# A minibinder interface on a DUF1318 protein

The target is a DUF1318 domain-containing protein from Pseudomonadota.

Target sequence: MLHIPYFLKTKPLLEIFSAIFLTLSLYGAPVRADNLEQLRASGAIGESYSGYVIARNPNAQAQANAINTQRKAIYQEKATAQRVGVDQVGKVYAIEIFKKLPTGTWFQKENGRWVRK

Starting binder: DDDDDDYDILVEMLRSVVKDFKKAFKSGKPPQVPSDEFLQLVVELALSLLKDGKDDRLYRSFKASSNAAKNKQELIDALEEFLASL

This is the structural model for those sequences.
Amino acid sequence: MLHIPYFLKTKPLLEIFSAIFLTLSLYGAPVRADNLEQLRASGAIGESYSGYVIARNPNAQAQANAINTQRKAIYQEKATAQRVGVDQVGKVYAIEIFKKLPTGTWFQKENGRWVRK
Amino acid sequence: DDDDDDYDILVEMLRSVVKDFKKAFKSGKPPQVPSDEFLQLVVELALSLLKDGKDDRLYRSFKASSNAAKNKQELIDALEEFLASL
Repeated sequence: MLHIPYFLKTKPLLEIFSAIFLTLSLYGAPVRADNLEQLRASGAIGESYSGYVIARNPNAQAQANAINTQRKAIYQEKATAQRVGVDQVGKVYAIEIFKKLPTGTWFQKENGRWVRK
Repeated sequence: DDDDDDYDILVEMLRSVVKDFKKAFKSGKPPQVPSDEFLQLVVELALSLLKDGKDDRLYRSFKASSNAAKNKQELIDALEEFLASL
């Protein structure tokens, strides 16, 4: 019948993108959205290829840990639903996060090198 | 931002994702094979790079290969070949 070609049987691809980003939007909005944006803008944290933030100075480590605990829960939920590893989900989210990052935000590549968007 | 533009970084990130898929497929072990939906998401991310990069010939070639794929293995192979050509 249908093979695994470009198109899906049940959902348009746009709905798949919406489902992935809905939880990030909800996660960031209720409690700590300004804190994440301020931390990124100041350079106190950076984003990374893995989909987790990295503290760029010691003062930001506790905040990075808190953000990452919440992100890990989101990625684990998606990993279960999509039958992939949690690390694979984080890497895919990182692609969309990087695409949307404002100019001036720090990003760490998989090789450990920092770049500034 | 000196030597790496956004396009190059996005290509590197996609290559890393596809490399993970290849490893998972070869091992055959859990957590192993992405869902059809997850794989198609990655295909669309790869296609969006070419629209931004304006390489129409490569876009058409990859779209044709991805549409012709009969199973997940062939689709992952098409992704790897496409990303290797960038």

All structures and binding outcomes here are predictions from evaluating modelled interfaces, not measurements.

## The binder's N-terminus and the face of helix 1

Trial 1 puts proline in place of the binder's Asp1 and methionine in place of Ile9, and the calculation rates it level with the starting design, which remains the template. Pro1 finds the target's Thr103, where aspartate had no steady partner. Met9 keeps the target's Phe98 and Phe107 and trades Val115 for Lys109, so either hydrophobic side chain seems to suit this patch.

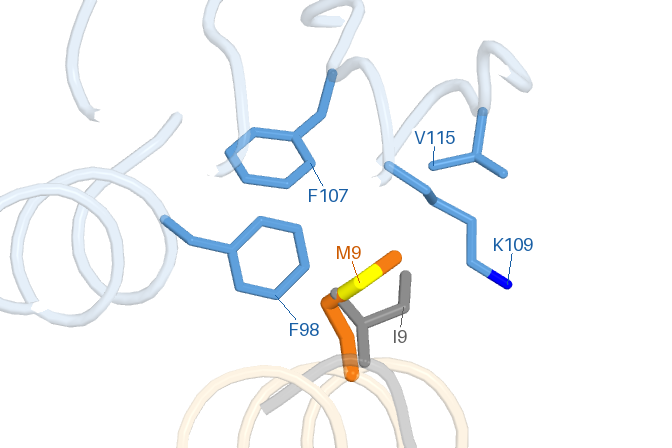
Methionine in place of Ile9 near Phe98, Phe107, Lys109 and Val115, with the old side chain gray, the new one orange and target residues blue. In every panel, a dashed line is a polar contact in that particular model; only those that persist from model to model count as bonds in the text.

Trial 2 has glutamine in place of Ile9, isoleucine in place of Leu14, tyrosine in place of Leu45 and tryptophan in place of Asn67. It is strongly disfavored by the calculation, and no reliable complex emerges. The original Leu14 and Leu45 both lie against the target's Ile95, and Ile9 covers aromatic rings. Changing their shape or polarity together plausibly spoils the hydrophobic fit.

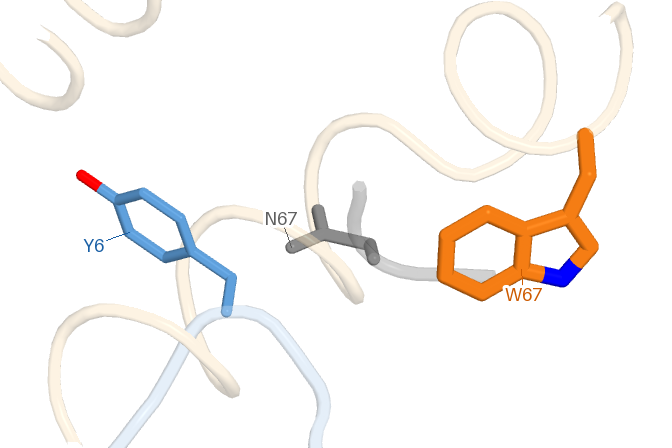
Tryptophan in place of Asn67 near the target's Tyr6, with the variant laid onto the earlier pose.

Trial 3, with threonine in place of Pro31, aspartate in place of Val33, leucine in place of Gln40 and asparagine in place of Lys72, performs much like the template in silico. The pose shifts. Asp33 gains a backbone hydrogen bond with the target's Arg83, while Leu40 gives up glutamine's bond to the target's Phe7 backbone and rests on Tyr6. Gains and losses may cancel.

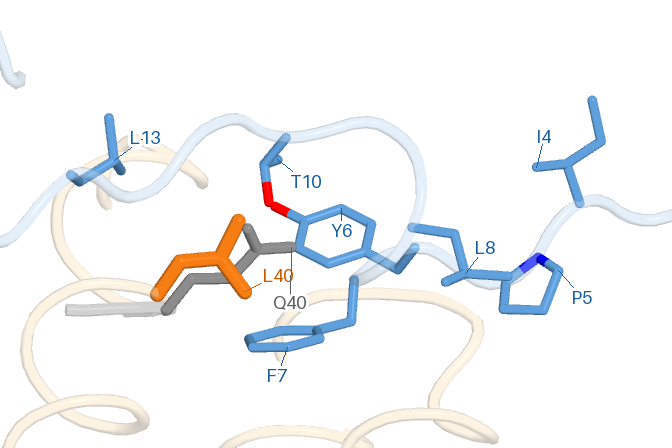
Leucine in place of Gln40 beside the target's Tyr6, Phe7 and Leu8.

Trial 4 introduces serine in place of Asp1 and arginine in place of Asp8. The variant is superior by the score and becomes the template. Previously unattached, position 1 now bonds backbone to backbone with the target's Arg116 and lies against Lys117, which may secure the binder's end to that strand. Position 8 has no steady target contact before or after, but arginine could ease repulsion within the acidic N-terminus. Neither mutation is tested alone.

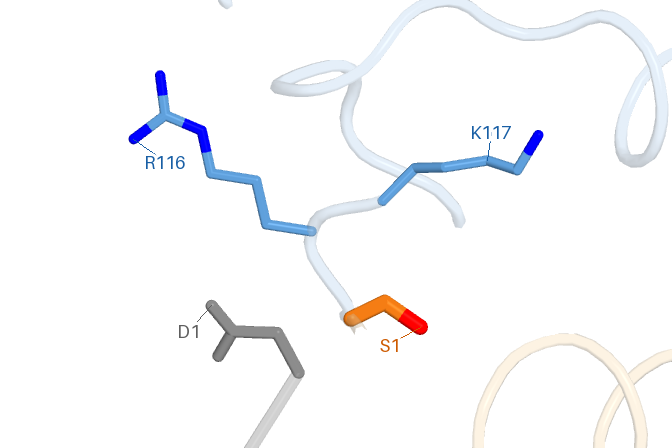
Serine in place of Asp1 beside the target's Arg116 and Lys117.

## Around the target's Gln88, Lys91 and Val92

Trial 5 combines tyrosine in place of Ser16, isoleucine in place of Asp20, glutamine in place of Leu39 and threonine in place of Gln40, and underperforms badly in silico. Ile20 meets the target's Gln88 but cannot keep aspartate's salt bridge to Lys91. Tyr16 retains serine's hydrogen bond to that lysine and loses the one to Glu110. Positions 39 and 40 exchange packing on the target's Phe7 for hydrogen bonds. Depriving the lysine of its countercharge is a likely cost.

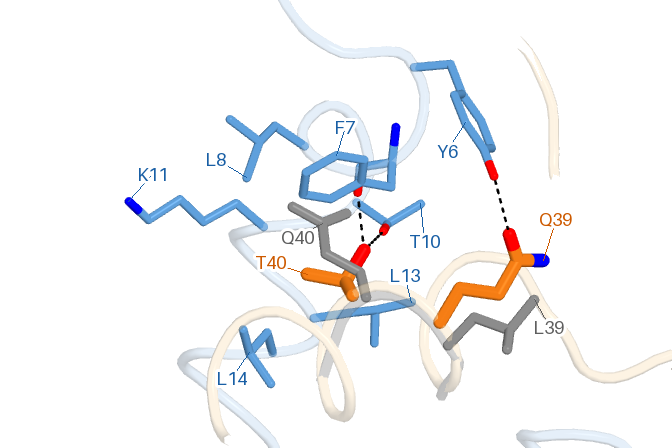
Threonine in place of Gln40 and glutamine in place of Leu39 near the target's Tyr6, Phe7 and Leu13.

In trial 6, isoleucine in place of Val33 and aspartate in place of Glu44 leave the score essentially unchanged. Position 33 still only grazes the target around Arg83. The shorter Asp44 leaves the target's Leu14 and just brushes Leu13, suggesting that the old contact contributes little.

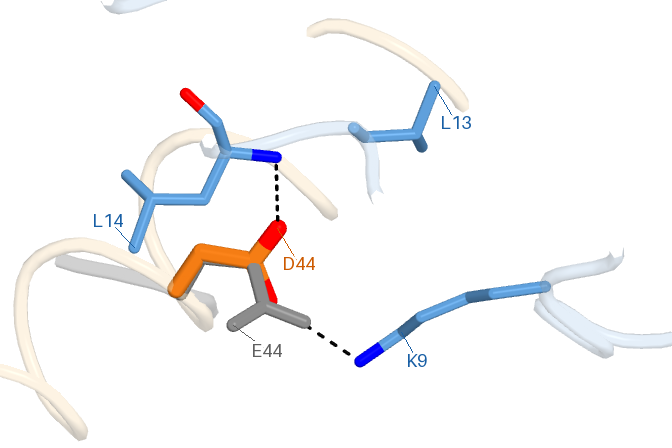
Aspartate in place of Glu44 near the target's Lys9, Leu13 and Leu14.

Trial 7 brings threonine in place of Phe21, isoleucine in place of Leu45, glycine in place of Ala68 and asparagine in place of Ala84. The calculation favors it, and all four mutations enter the template. Ile45 keeps the target's Ile95 and exchanges Glu96 for Phe17, a better match for a nonpolar side chain. Thr21 touches the target's Gln88 more lightly than phenylalanine did, though a small polar group may suit that amide. Positions 68 and 84 have little or no target contact, and the credit cannot be divided.

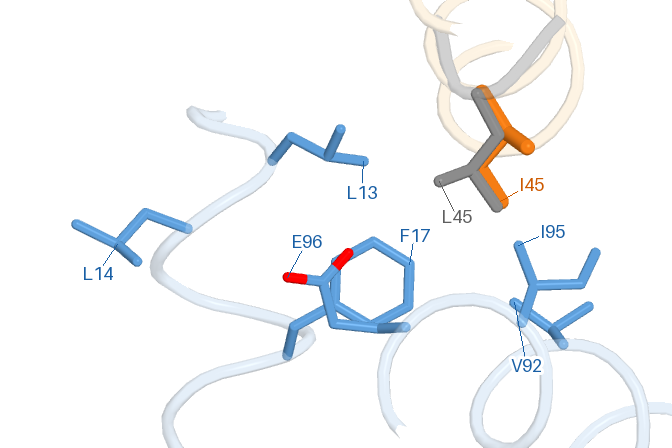
Isoleucine in place of Leu45 among the target's Phe17, Val92, Ile95 and Glu96.

Trial 8 uses tyrosine in place of Asp6, glutamate in place of Val17, tyrosine in place of Asp20 and phenylalanine in place of Lys72. It is far inferior by the score, with no trustworthy pose. In the template, Val17 sits against the target's Val92 and Lys91, and Asp20 pairs with that lysine. Putting a charge on the nonpolar spot while removing the neighboring salt bridge probably does harm.

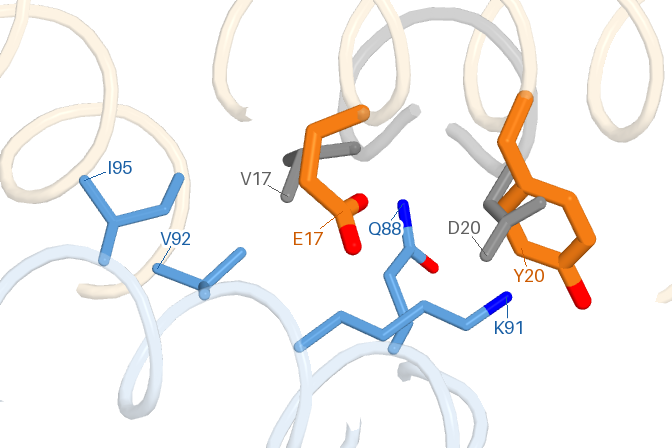
Glutamate in place of Val17 and tyrosine in place of Asp20 near the target's Gln88, Lys91, Val92 and Ile95.

## The binder's central loop and the interface rim

With leucine in place of Gln32 and isoleucine in place of Leu49, trial 9 is neither favored nor disfavored by the calculation. Leu32 skims the target's Arg83 as glutamine did, and Ile49 only just reaches Ile95. A new salt bridge from the binder's Asp52 to the target's Lys99 brings no evident benefit.

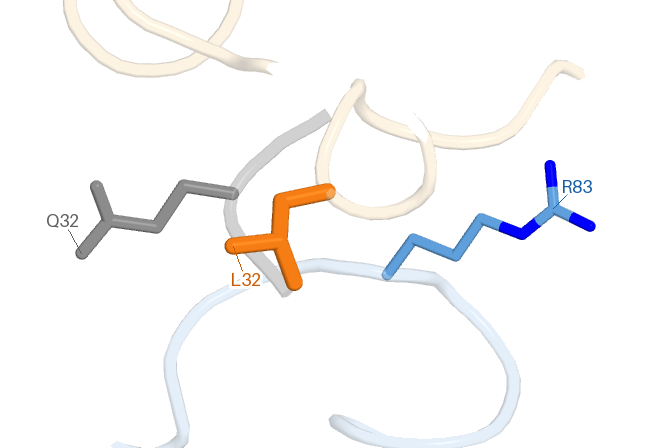
Leucine in place of Gln32 beside the target's Arg83.

Trial 10, lysine in place of Pro34 and lysine in place of Glu44, underperforms in silico. Pro34 had rested on the target's Val84, whereas Lys34 merely brushes Arg83. Lys44 lies closer against the target's Leu13 and Leu14, but the binder's Phe38 loses the target's Gln82. A looser loop and more positive charge facing a basic surface could both contribute.

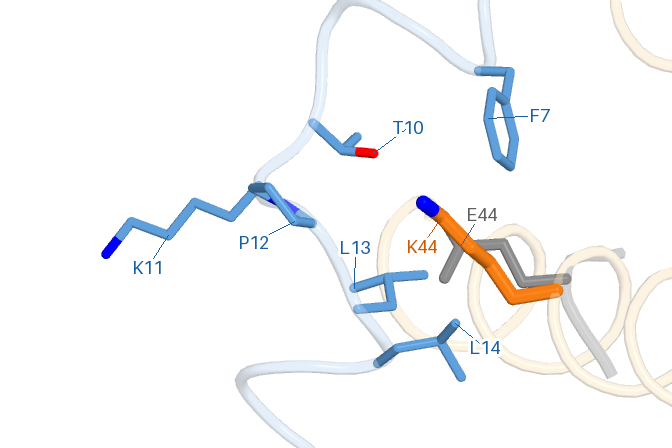
Lysine in place of Glu44 near the target's Thr10, Lys11, Leu13 and Leu14.

Trial 11 carries aspartate in place of Ser1, serine in place of Asp6, proline in place of Asp36 and aspartate in place of Glu44, and is disfavored by the calculation. Restoring Asp1 removes the backbone bond to the target's Arg116, and Ser6 keeps Phe98 but loses Lys117. Pro36 drops a hydrogen bond to the target's Tyr6. Since Asp44 was tolerated in trial 6, release of the binder's N-terminus is a reasonable suspect.

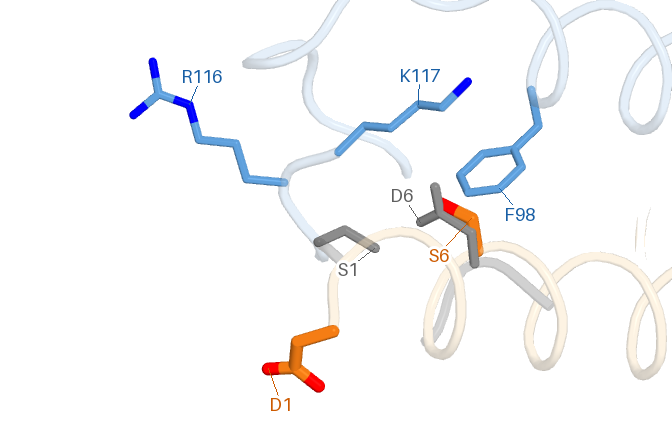
Serine in place of Asp6 and aspartate in place of Ser1 near the target's Phe98, Arg116 and Lys117.

Asparagine in place of Pro31 and asparagine in place of Asp36 make trial 12 about equal to the template by the score. Position 31 loses its backbone bond with the target's Val84, and position 36 lets go of the target's Tyr6. Both contacts appear dispensable, which supports the N-terminal reading of trial 11.

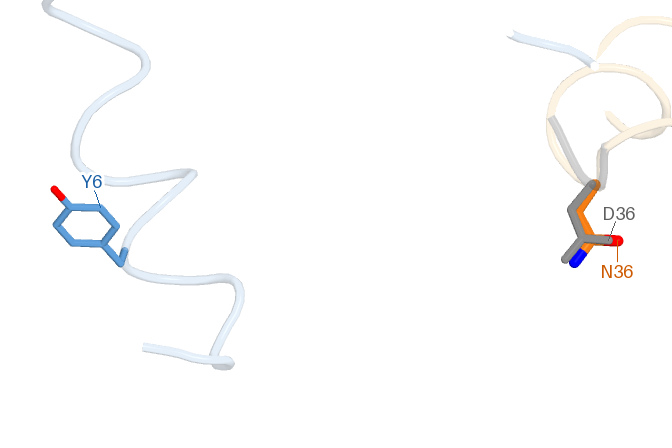
Asparagine in place of Asp36 near the target's Tyr6.

Trial 13 places glutamate in place of Val33 and aspartate in place of Ala69, with no clear change in silico. Glu33 forms a backbone hydrogen bond with the target's Arg83 but no salt bridge, despite the opposite charges. Asp69 loses a faint contact with the target's Tyr6.

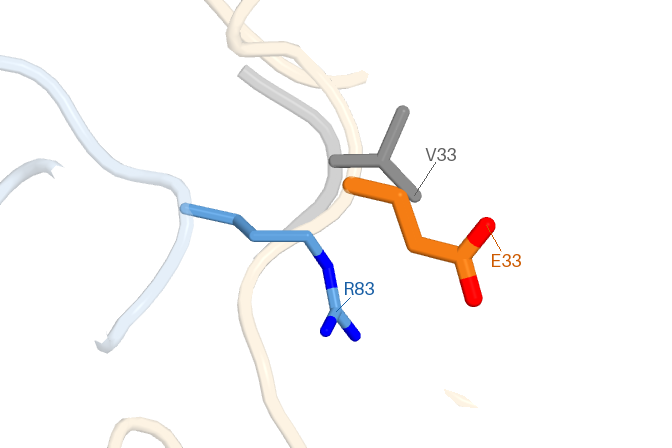
Glutamate in place of Val33 beside the target's Arg83.

Trial 14 has glutamate in place of Asp4 and isoleucine in place of Val33. It outperforms the template in silico and replaces it. Ile33 makes a backbone hydrogen bond with the target's Arg83, while neither acid at position 4 holds a steady target contact. The contacts do not fully explain the gain, since that bond in trials 3 and 13, and Ile33 in trial 6, came with no improvement. Glutamate's greater helix propensity may help.

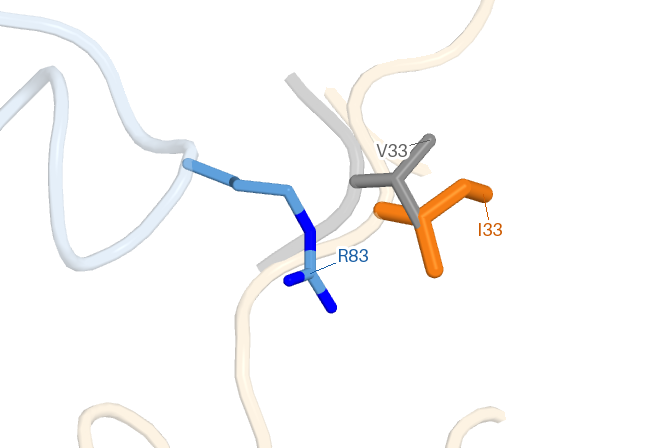
Isoleucine in place of Val33 beside the target's Arg83.

Trial 15, with alanine in place of Val18 and leucine in place of Gln32, is inferior by the score. Leu32 keeps only Arg83 of glutamine's light contacts along the target's loop, and the binder's Asp6 loses its salt bridge to the target's Lys117. Position 18 has no steady target contact, but Leu32 was tolerated in trial 9, so the smaller alanine may weaken the binder's own packing.

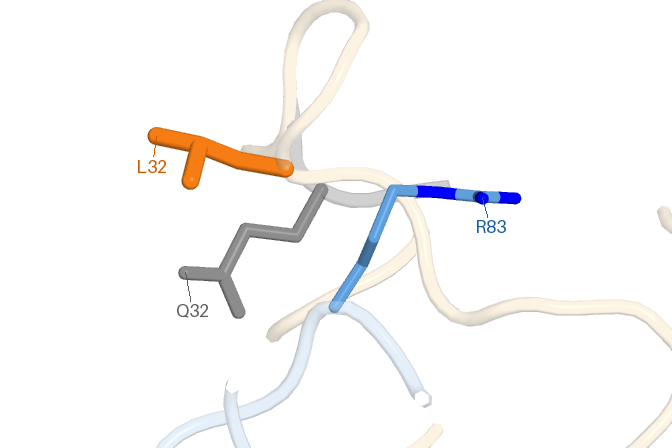
Leucine in place of Gln32 near the target's Arg83, with the old binder laid onto the new pose.

## Where binder helices 1 and 2 meet the target

Trial 16 brings together glutamine in place of Leu10, phenylalanine in place of Val17, leucine in place of Ser35 and isoleucine in place of Leu41. The calculation heavily disfavors it. Gln10 keeps the target's Phe98 but loses Ile95 and Lys99, and the bulkier residue at 17 loses Lys91. Leu35 forfeits serine's hydrogen bonds to the target's Gln82, while Ile41 moves from the target's Val92 to its Phe17. With both packing and loop attachment eroded, no single mutation can be blamed.

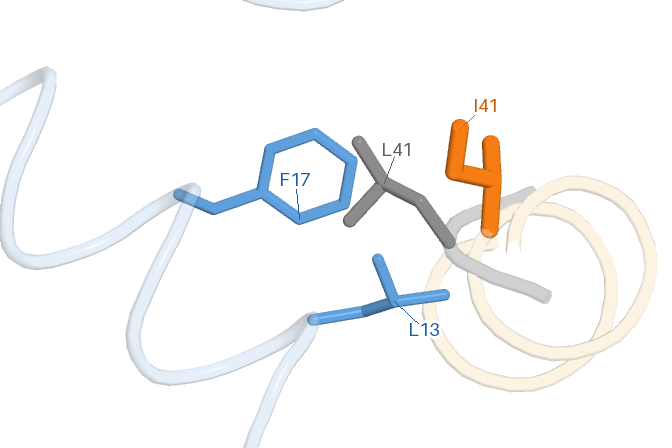
Isoleucine in place of Leu41 near the target's Leu13 and Phe17, with the old binder laid onto the new pose.

Trial 17 tries glycine in place of Ser1, proline in place of Ala24, methionine in place of Ile33 and tyrosine in place of Leu41, and underperforms in silico. Tyr41 keeps the target's Val92 and adds Phe17 and a hydrogen bond to Glu96, while Met33 preserves the bond to Arg83. However, Gly1 loses the backbone bond to the target's Arg116, and the binder's Asp6 loses its salt bridge. Those losses, and possible distortion of helix 1 by proline, may outweigh the gains.

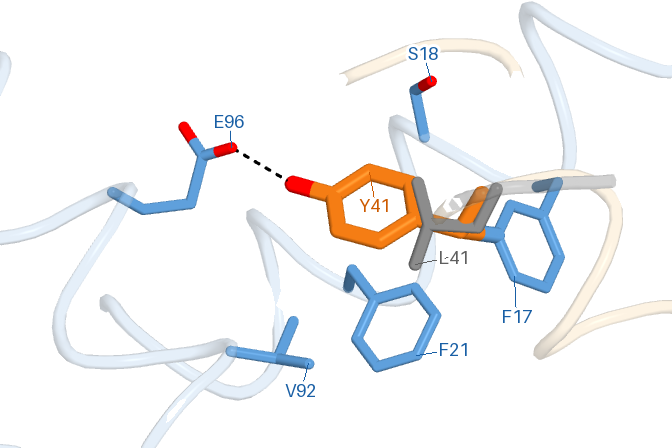
Tyrosine in place of Leu41 near the target's Phe17, Val92 and Glu96, with the old binder laid onto the new pose.

## The resulting complex

The best design comes from trial 14 and also carries the mutations of trials 4 and 7. It is far superior to the start by the score, and its interface is predicted with confidence.

Final binder: SDDEDDYRILVEMLRSVVKDTKKAFKSGKPPQIPSDEFLQLVVEIALSLLKDGKDDRLYRSFKASSNGAKNKQELIDALEEFLNSL

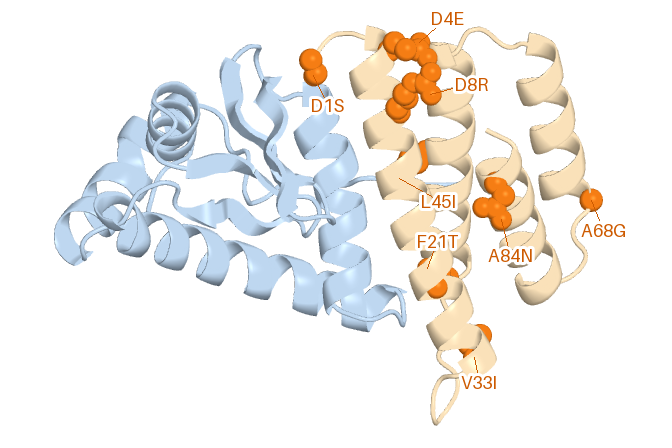
The whole final complex, with the target pale blue, the binder pale orange and side chains that differ from the start as orange spheres.

## What the target wants from a binder

The predictions favor a nonpolar face over the target's Val92, Ala94, Ile95, Phe98, Phe107 and Val115. The binder supplies it through Ile9, Leu10, Met13, Leu14 and Val17 on helix 1, and Phe38, Leu41 and Ile45 on helix 2.

Around that core, they favor acids at binder positions 6, 12 and 20, facing the target's Lys117, Lys109 and Lys91 respectively. Small hydroxyl-bearing residues fit the other polar sites: binder Ser16 bonds to the target's Lys91 and Glu110, Thr21 to Gln88, and Ser35 to Gln82. Backbone bonds attach binder Ser1 to the target's Arg116 and Ile33 to Arg83. Binder positions 31, 33 and 36 tolerate variety, and contacts with the target's N-terminal region seem to matter less.

The calculations argue against polar residues at binder positions 9 and 10, charge or bulk at 17, lysines at 34 and 44 together, and losing Ser1, Asp20 or Ser35. Each warning comes from combined mutations, so the overall pattern is firmer than any single assignment.